# Redesigning an antibody Fv against a sensor histidine kinase

The target is a sensor histidine kinase from Actinomycetes.

Target sequence: MADSGLDVTLTGEVPRDAGPAVQRAAYRTVQEALTNVRKHAPGSTVEVAFRRCGSAVEVTVANTVGLHPALGLPSARHGLIGLRERAEQLGGALSHGPTPDGGYLLHVRLPLHRAVHGP

Starting Fv, numbered sequentially along each chain: VH: QVQLQQSGPRLVRPSQTLSLTCAISGDSKRYGLIYDSWIRQSPSRGLEWLGRTLVSPSPVNDYAVSVKSRITVNPDTSRNQFTLQLNSVTPEDTALYYCARELGIFKRFEIEQEDYWGQGTLVTVSS VL: QSALTQPASVSGSPGQSITISCTGTSSDIGRGNNVNWYQQHPDKAPKVLLYEVSKRPSGVSSRFSGSKSGNTASLTISGLQAEDQADYHCSSYATDIEFVFGGGTKLTVL

Structure prediction before any mutation:
């Protein structure tokens, strides 16, 4: 990642008791987010975090300002639609937006266990 | 320094809507997670979480099941405040209401948590 | 009901160590759920003392420590001081989105 012009820091891990679909979704979220940052914000610093929050995992990807706003572009937005749909299929939620310093923050919450008709 | 200032009525009649506002000052620009919550406290029930909104990066709302049908939490980022609306109140909604902001701050190899609470607003629901 | 159970009161003398328990079920504590602890002085709002079971925010004394085993989380206060006299609350998620508190424990410093 450093050779791509990104300085990536990873904190935490996806809990081992998360179901396989949840684990895949969490890692896919990071992969797609880093791809977008590499393409649209070269030279930025990226912080990736996994945090357990109750019976869910939170996945966070935050990047600093790059040369251009990456996640506001049409192609980046299309990828975020797919990530949101995947999160919602698992009973989770996706939130994203620009940061005041010109970077971007992506946050995904995924239940660790499949939420089937839960309250 | 981050400070939360609450405002709203002290007395509400049954069946009416309880509306409270929490204004936030001293907050610096952050690119971490921001959660804004309402919590209430009463002698009979202790502390009760009512709901929250993820403000940063963008709104996602979660509400306690017990009030889900009656509650709305609305952020107002233009005024740096957020509100609670609780519909169809009964005397069982009498409590000391708090607003709170939780910041999740990314550090290398950890997420630090800071929280800030309002001063509390005692709301009585009575005829 | 998924309420978290705490003792109503605990007391200790200055310099002693005390432990406050917070017991729930597998769904609200036992499944690796994160547990917070809050300190609340009279007429004041709660303030987070510990988060994620055992992590201390900046400014919180190392005399406060936390642990979890099975369905029970514990707060330990070592070197008890007069200013530790307060109410202590635990919290956790009961489900993916519902956050619950314990009933609270009044700590008296003798």
């Amino acid at each position: 990642m450093a050779d791509s012009g990104l300085d990536v820091t990873l904190t935490g891990e996806v809990p081992r008791d998360a179901g396989p679909a949840v684990q895949r979704a969490a890692y896919r979220t990071v992969q797609e987010a880093l791809t977008n940052v590499r393409k649209h914000a070269p030279g930025s610093t990226v912080e990736v975090a996994f945090r357990r929050c109750g019976s869910a995992v939170e996945v966070t990807v935050a990047n600093t300002v790059g040369l251009h706003p990456a996640l506001g572009l049409p192609s980046a937005r299309h990828g975020l639609i797919g990530l949101r749909e995947r999160a919602e299929q698992l009973g989770g939620a996706l939130s994203h937006g620009p940061t005041p310093d010109g970077g971007y923050l992506l946050h995904v919450r995924l239940p660790l266990h499949r939420a089937v008709h839960g309250p | 320094q981050v400070q939360l200032q609450q405002s709203g009525p002290r007395l509400v009649r049954p069946s009416q809507t309880l509306s409270l506002t929490c204004a936030i000052s001293g907050d610096s620009k952050r690119y971490g997670l921001i959660y804004d919550s309402w919590i209430r406290q009463s002698p009979s029930r202790g502390l009760e979480w009512l709901g929250r909104t993820l403000v940063s990066p963008s709104p996602v709302n979660d509400y306690a099941v017990s009030v889900k049908s009656r509650i709305t939490v609305n952020p107002d980022t233009s005024r740096n405040q957020f509100t609670l609306q609780l519909n169809s109140v009964t005397p069982e909604d009498t409590a000391l209401y708090y607003c709170a902001r939780e910041l999740g701050i990314f550090k290398r190899f950890e997420i630090e948590q800071e929280d800030y609470w309002g001063q509390g607003t005692l709301v009585t629901v009575s005829s | 009901q998924s309420a978290l159970t705490q003792p109503a009161s605990v007391s200790g003398s200055p310099g002693q160590s005390i432990t406050i328990s917070c017991t729930g079920t597998s769904s609200d504590i036992g499944r690796g759920n994160n547990v917070n602890w809050y300190q609340q002085h009279p007429d004041k709002a709660p303030k987070v003392l510990l988060y994620e079971v055992s992590k201390r925010p900046s400014g919180v004394s190392s005399r406060f420590s936390g642990s979890k085993s099975g369905n029970t989380a514990s707060l330990t206060i070592s070197g008890l001081q007069a200013e530790d006299q307060a109410d202590y609350h635990c919290s956790s998620y009961a489900t993916d989105i519902e956050f619950v508190f314990g009933g609270g424990t009044k700590l008296t410093v003798l």

All structures and binding effects here are computed rather than measured, and only experiments could confirm them.

## Trial 1: heavy p.Leu54Tyr and p.Ile111Gln

With heavy p.Leu54Tyr and p.Ile111Gln, the Fv is predicted to bind far worse than the starting design, which remains the incumbent, or best design so far.

Originally, heavy Leu54 in CDR-H2 rests against target His107, and heavy Ile111 in CDR-H3 covers target Ala49 and Arg51. The variant cannot be placed reliably on the target, so its contacts are unknown. Tyrosine may be too bulky, or polar glutamine may replace isoleucine's packing poorly, but this pair cannot separate the possibilities.

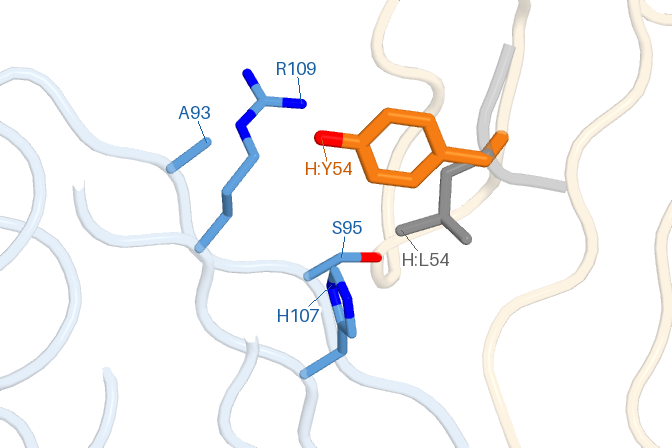
Heavy p.Leu54Tyr is laid onto the earlier design's pose, with the old side chain gray, the new one orange, and target Ala93, Ser95, His107 and Arg109 blue. The close-ups each come from a single predicted structure, whose polar contacts are dashed; the discussion ignores those that don't recur across predictions.

## Trial 2: heavy p.Lys29Ile and p.Tyr35Leu

The CDR-H1 changes heavy p.Lys29Ile and p.Tyr35Leu send computed binding sharply down, and neither is kept.

In the incumbent, heavy Lys29 only grazes target Pro100, whereas heavy Tyr35 hydrogen-bonds to target Glu58. Leucine has neither tyrosine's reach nor its hydroxyl, which makes it the likelier cause. That remains an inference, since the changes come together and yield no dependable model of the complex.

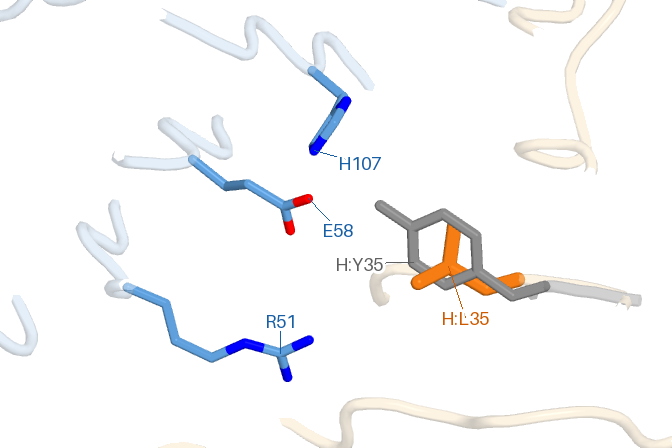
Heavy p.Tyr35Leu is shown with target Arg51, Glu58 and His107.

## Trial 3: heavy p.Ser58Glu

Heavy p.Ser58Glu is predicted to be tolerated but offers no clear gain, so the incumbent stays.

Heavy Ser58 in CDR-H2 hydrogen-bonds to target Ser95 through both its backbone and its side chain. Glutamate keeps the backbone bond and exchanges the other for a salt bridge with target Arg84. Among other shifts, heavy Arg52 pairs with target Glu58, while heavy Tyr31 leaves target Thr99. The new salt bridges may only repay the lost contacts and the cost of removing water from charged groups.

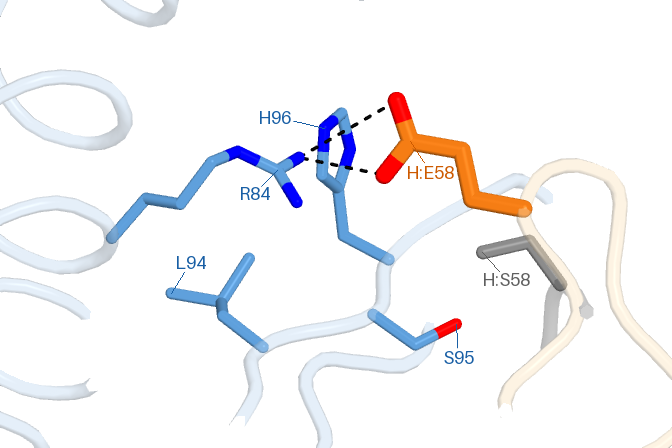
Heavy p.Ser58Glu appears beside target Arg84, Leu94, Ser95 and His96.

## Trial 4: heavy p.Arg108Asn and light p.Tyr93Thr

Combining heavy p.Arg108Asn with light p.Tyr93Thr leaves computed binding about level, and the pair is set aside.

Shortening heavy Arg108 in CDR-H3 removes its hydrogen bond to target Thr9. In CDR-L3, light Tyr93 lies against target Cys53 and Gly54; threonine retains only the Gly54 contact but adds a hydrogen bond to that residue's backbone. Light Glu52 gains a salt bridge with target Arg51, while heavy Leu54 and Ile111 lose packing against target His107 and Ala49, respectively. Gains and losses appear to cancel.

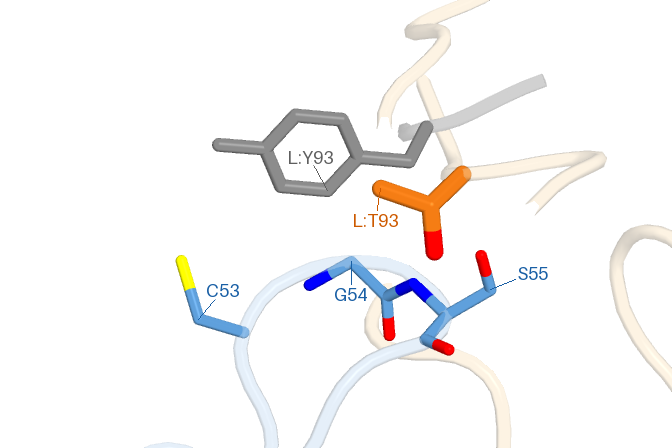
Light p.Tyr93Thr is drawn with target Cys53, Gly54 and Ser55.

## Trial 5: heavy p.Tyr31Leu

By the score, heavy p.Tyr31Leu is roughly equal to the incumbent and does not replace it.

Heavy Tyr31 in CDR-H1 sits against target Thr99. Leucine preserves that contact and also reaches target Ala62, while light Ile97 settles against target Arg109. An aromatic ring seems unnecessary here, since a branched hydrocarbon serves about as well.

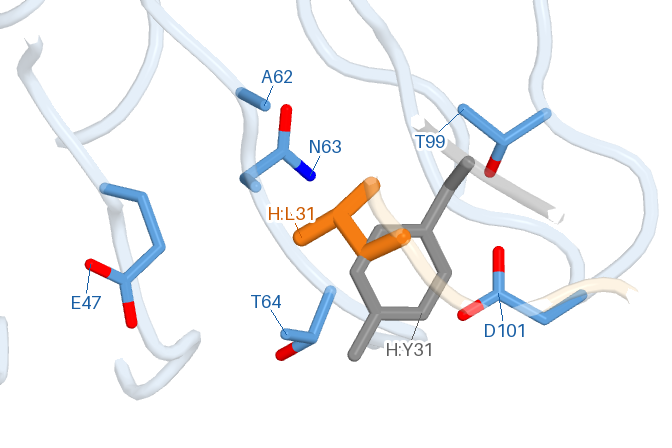
Heavy p.Tyr31Leu is shown among target Glu47, Ala62, Asn63, Thr64, Thr99 and Asp101.

## Trial 6: heavy p.Pro57Arg

Heavy p.Pro57Arg is expected to leave affinity essentially unchanged, and proline is retained.

Heavy Pro57 in CDR-H2 nestles against target Ser95, His96, Leu105 and His107. Arginine instead lies along target His96 and Pro98, and forms a main-chain hydrogen bond with His96. Heavy Leu54 picks up target Ser95, while heavy Tyr31 loses target Thr99. Unlike proline, arginine has a backbone NH to donate, which may help offset the packing given up.

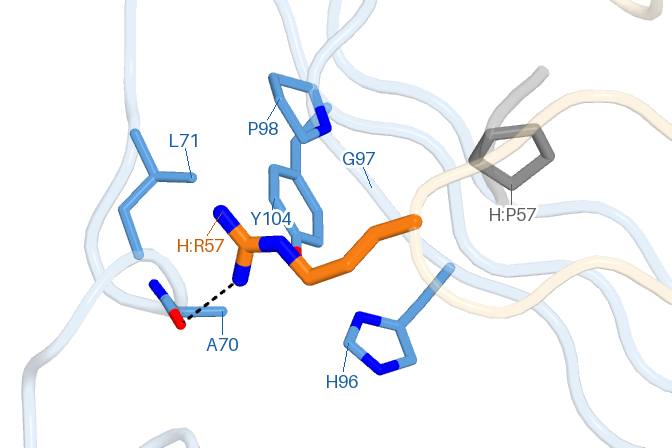
Heavy p.Pro57Arg is shown near target His96, Gly97, Pro98 and Tyr104, with the old binder laid onto the new pose.

## Trial 7: heavy p.Tyr35Asn and p.Ser58Leu

Together, heavy p.Tyr35Asn and p.Ser58Leu are predicted to be severely damaging, so the incumbent stands.

No trustworthy bound arrangement emerges, leaving only the old contacts to reason from. Asparagine may be too short to reach target Glu58 as heavy Tyr35 does, and leucine cannot reproduce the side-chain hydrogen bond from heavy Ser58 to target Ser95. As in trial 2, a large drop accompanies the loss of this tyrosine, though neither trial isolates it.

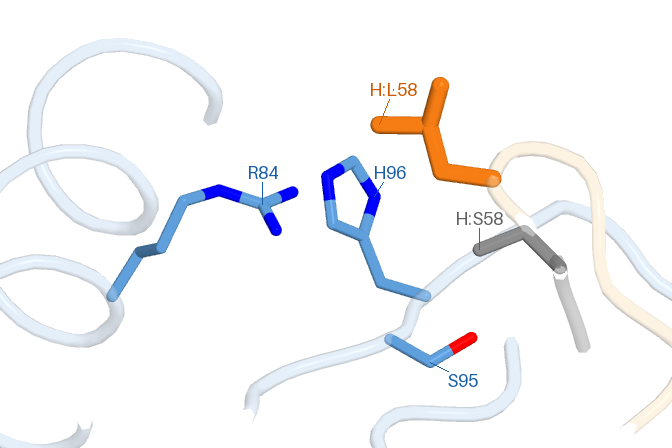
Heavy p.Ser58Leu is laid onto the earlier design's pose beside target Arg84, Ser95 and His96.

## Trial 8: light p.Asn34Asp and p.Ile97Thr

The variant carrying light p.Asn34Asp and p.Ile97Thr is far inferior by the score and is dropped.

Light Asn34 in CDR-L1 hydrogen-bonds to the backbone of target Arg52, while light Ile97 in CDR-L3 only brushes target Arg109. Aspartate resembles asparagine in shape but adds a charge and lacks the amide donor, so it could be a poor partner for a backbone carbonyl. The variant's placement is too uncertain to check this, and the threonine may also contribute.

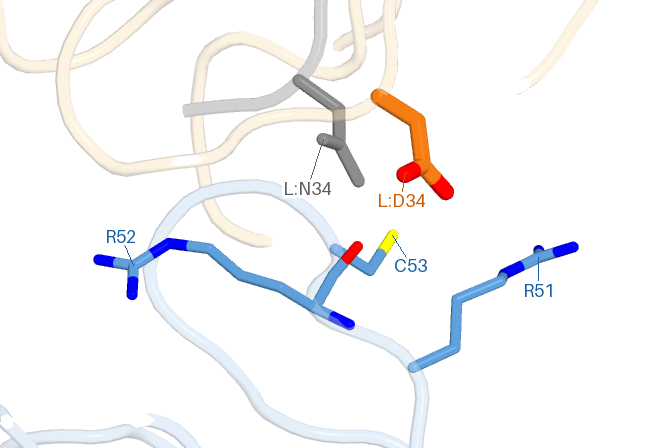
Light p.Asn34Asp appears with target Arg51, Arg52 and Cys53.

## Trial 9: heavy p.Glu110Asp and light p.Asn33Asp

With heavy p.Glu110Asp and light p.Asn33Asp, computed binding goes up, and both changes enter the incumbent.

Their own contacts do not explain the gain. Heavy residue 110 in CDR-H3 skims target Thr11 before and after, and light residue 33 in CDR-L1 loses a marginal contact with target Arg52. The benefit may be indirect: heavy Leu33 now meets target Leu105, heavy Tyr35 hydrogen-bonds to target His107, and light Asn34 leans on target Cys53.

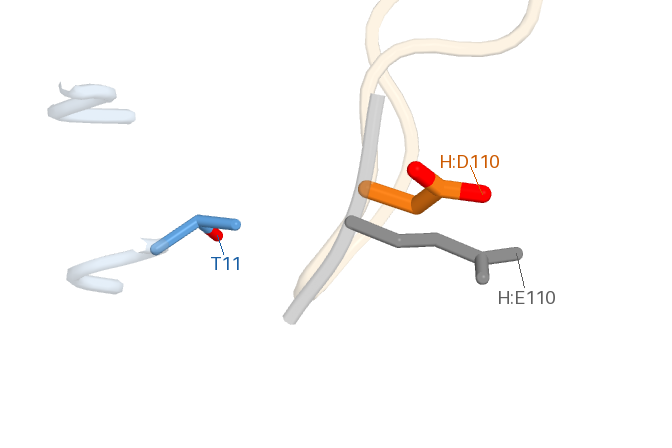
Heavy p.Glu110Asp is drawn beside target Thr11.

## Trial 10: heavy p.Phe109Leu and light p.Gly32Asp

Heavy p.Phe109Leu with light p.Gly32Asp is predicted to be about neutral against the new incumbent, and neither is carried forward.

Leucine preserves the contact that heavy Phe109 in CDR-H3 makes with target Thr9. In CDR-L1, light Gly32 scarcely reaches target Arg52, whereas aspartate touches target Gly54 and hydrogen-bonds to its backbone. However, light Asn34 loses its own bond to that backbone, so the interaction seems merely to pass between neighbours.

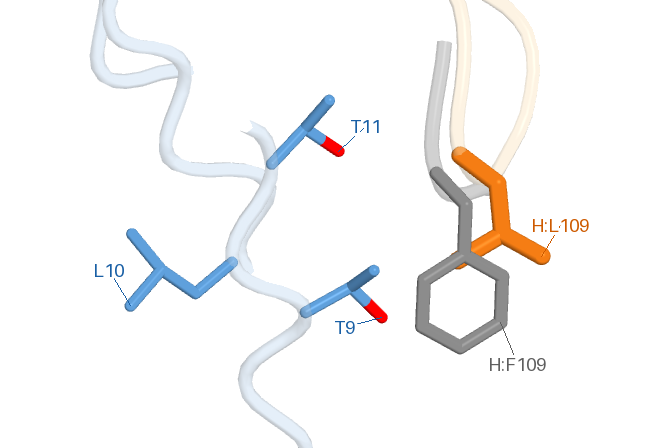
Heavy p.Phe109Leu is shown with target Thr9, Leu10 and Thr11.

## Trial 11: heavy p.Phe109Gly and light p.Tyr93Arg

Pairing heavy p.Phe109Gly with light p.Tyr93Arg is expected to enhance affinity greatly, and this variant becomes the incumbent.

Heavy Gly109 gives up the ring's packing against target Thr9, but its backbone hydrogen-bonds to target Thr11 and Glu47. Glycine's small size and flexibility plausibly let the loop approach these strands. Light Arg93 maintains tyrosine's contacts with target Cys53 and Gly54 and adds a salt bridge to target Glu58, which loses its bond to heavy Tyr35. Arginine appears to suit this spot by combining a long stem for packing with a charged tip. Neither change is tested alone, so the credit belongs to the pair.

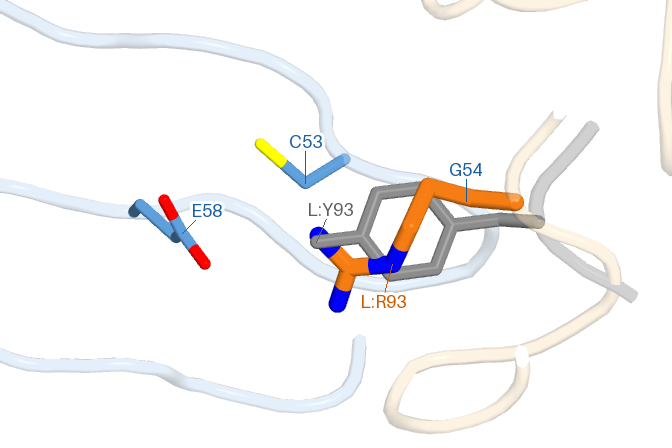
Light p.Tyr93Arg appears with target Cys53, Gly54 and Glu58.

## Trial 12: heavy p.Ser58Thr and light p.Thr95Gln

After heavy p.Ser58Thr and light p.Thr95Gln, computed binding falls steeply, and the incumbent is unchanged.

Heavy Thr58 keeps serine's backbone bond to target Ser95 and its bond to the backbone of target His96, but trades the side-chain bond with Ser95 for one with target Arg84. Next door, heavy Pro57 comes away from target Ser95, His96 and Leu105, suggesting that threonine's branch near the backbone displaces the loop. Light Gln95 in CDR-L3 also loses threonine's faint contacts with target Cys53, Gly54 and Ser55, so either change could matter.

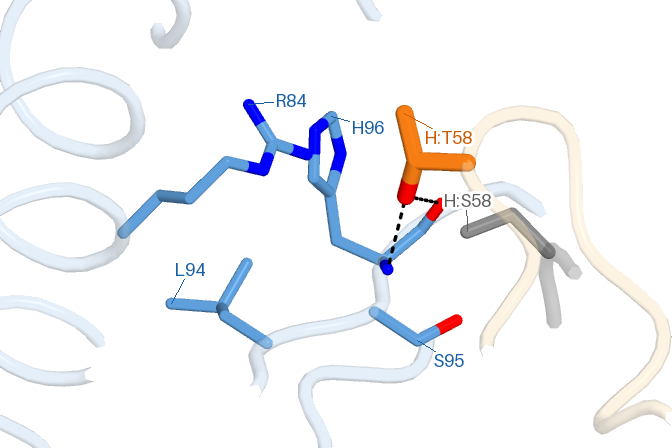
Heavy p.Ser58Thr is drawn with target Arg84, Leu94, Ser95 and His96.

## Trial 13: heavy p.Gly104Phe

Heavy p.Gly104Phe is predicted to be advantageous and joins the incumbent.

Neither glycine nor phenylalanine makes a lasting target contact at this CDR-H3 position. Elsewhere, heavy Tyr31 gains target Asp101, heavy Phe106 exchanges target Leu105 for Ala49, and the backbone of heavy Arg108 bonds to target Glu47, although heavy Leu54 leaves target His107. Phenylalanine may restrict or brace the loop in a useful shape, an indirect effect that the contacts cannot establish.

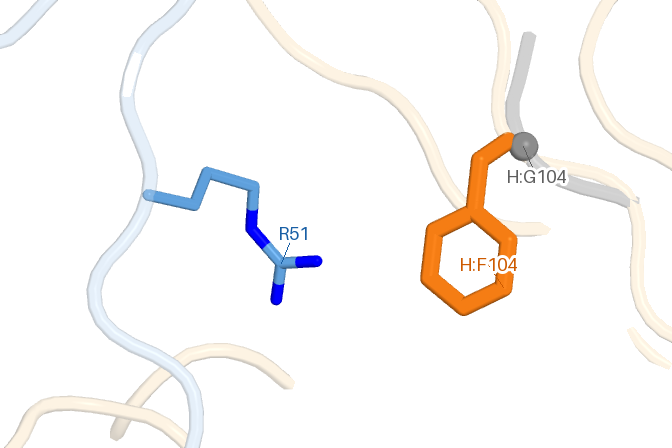
Heavy p.Gly104Phe is shown with target Arg51.

## Trial 14: heavy p.Pro57Thr and p.Ile111Arg

Heavy p.Pro57Thr plus p.Ile111Arg is expected to reduce affinity, so both are discarded.

In the incumbent, heavy Pro57 spans target Ser95, His96, Gly97 and Leu105. Threonine retains only His96, adding a main-chain hydrogen bond to it, and heavy Ser58 loses its side-chain bond to target Ser95. Heavy Arg111 still lies against target Arg51, as isoleucine does, but now brings positive charges together. Reduced packing and repulsion are both plausible costs.

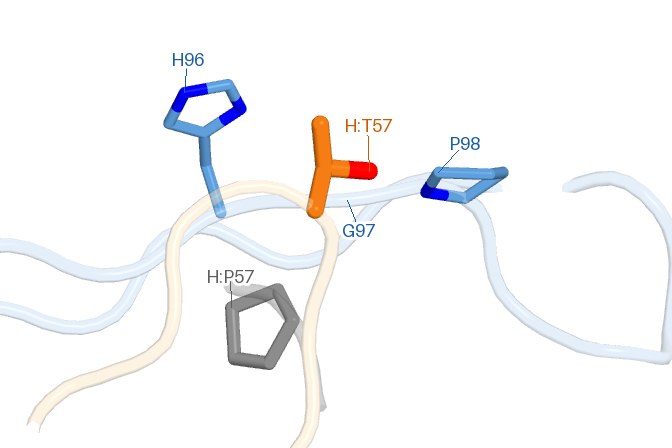
Heavy p.Pro57Thr appears with target His96, Gly97 and Pro98, with the old binder laid onto the new pose.

## Trial 15: heavy p.Pro57Leu

With heavy p.Pro57Leu alone, the Fv is predicted to bind worse, and the incumbent holds.

Leucine keeps proline's contacts with target His96 and Gly97, bonds to the His96 main chain and reaches target Pro98, but leaves target Ser95 and Leu105. Heavy Ser56 gains hydrogen bonds nearby, yet heavy Ser58 loses its side-chain bond to target Ser95, and heavy Arg108 and Gly109 lose their backbone bonds to target Glu47. Since arginine is tolerated here in an earlier background, the cost may lie in these wider shifts more than in removing proline itself.

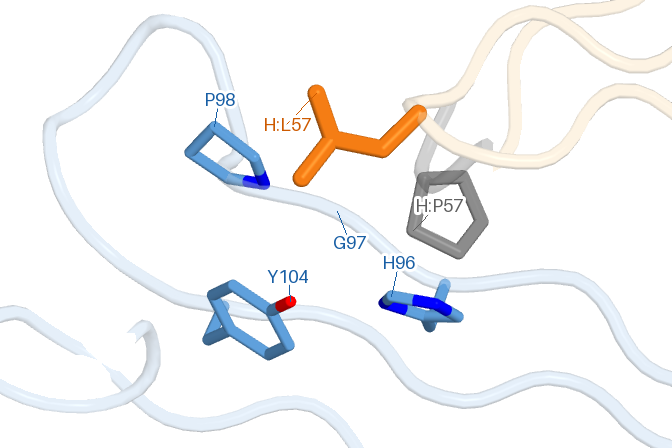
Heavy p.Pro57Leu is drawn with target His96, Gly97, Pro98 and Tyr104, with the old binder laid onto the new pose.

## The resulting design

The best design overall comes from trial 13 and is predicted to bind far better than the start, with a confidently modelled interface. It carries heavy p.Gly104Phe, p.Phe109Gly and p.Glu110Asp, together with light p.Asn33Asp and p.Tyr93Arg.

Final Fv: VH: QVQLQQSGPRLVRPSQTLSLTCAISGDSKRYGLIYDSWIRQSPSRGLEWLGRTLVSPSPVNDYAVSVKSRITVNPDTSRNQFTLQLNSVTPEDTALYYCARELFIFKRGDIEQEDYWGQGTLVTVSS VL: QSALTQPASVSGSPGQSITISCTGTSSDIGRGDNVNWYQQHPDKAPKVLLYEVSKRPSGVSSRFSGSKSGNTASLTISGLQAEDQADYHCSSRATDIEFVFGGGTKLTVL

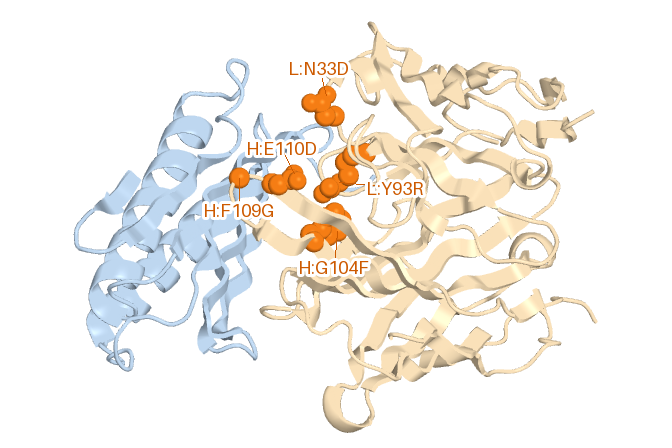
The whole final complex shows the target in pale blue, the binder in pale orange, and side chains that differ from the start as orange spheres.

## What this target wants from a binder

The predictions favor loops that fit closely against the target's strands, often through backbone hydrogen bonds. In CDR-H3, they favor a minimal residue at heavy 109, whose backbone meets target Thr11 and Glu47, and phenylalanine over glycine at heavy 104. Hydrophobic heavy Phe106 covers target Glu47, Ala49 and Thr60, and uncharged heavy Ile111 lies against target Arg51.

Around target Ser95 and His96, the favored arrangement is compact heavy Pro57 beside small, polar heavy Ser58, although arginine and glutamate, respectively, are tolerated in the starting design. Heavy Tyr35 supplies a long hydrogen-bonding side chain for target His107, while heavy 31 accepts tyrosine or leucine.

Complementary charges complete the modelled interface: light Arg93 with target Glu58, light Glu52 with target Arg51, heavy Asp62 with target Arg109, and heavy Arg108 with target Asp7. Neutral light Asn34 bonds to the backbone of target Gly54.

The predictions argue against leucine at heavy 57. From paired changes only, they also discourage shortening heavy Tyr35, enlarging heavy Leu54, putting threonine at heavy 57, threonine or leucine at heavy 58, glutamine or arginine at heavy 111, or aspartate at light 34. An added salt bridge or hydrogen bond does not reliably raise computed binding, so each should be weighed against what the surrounding loops give up.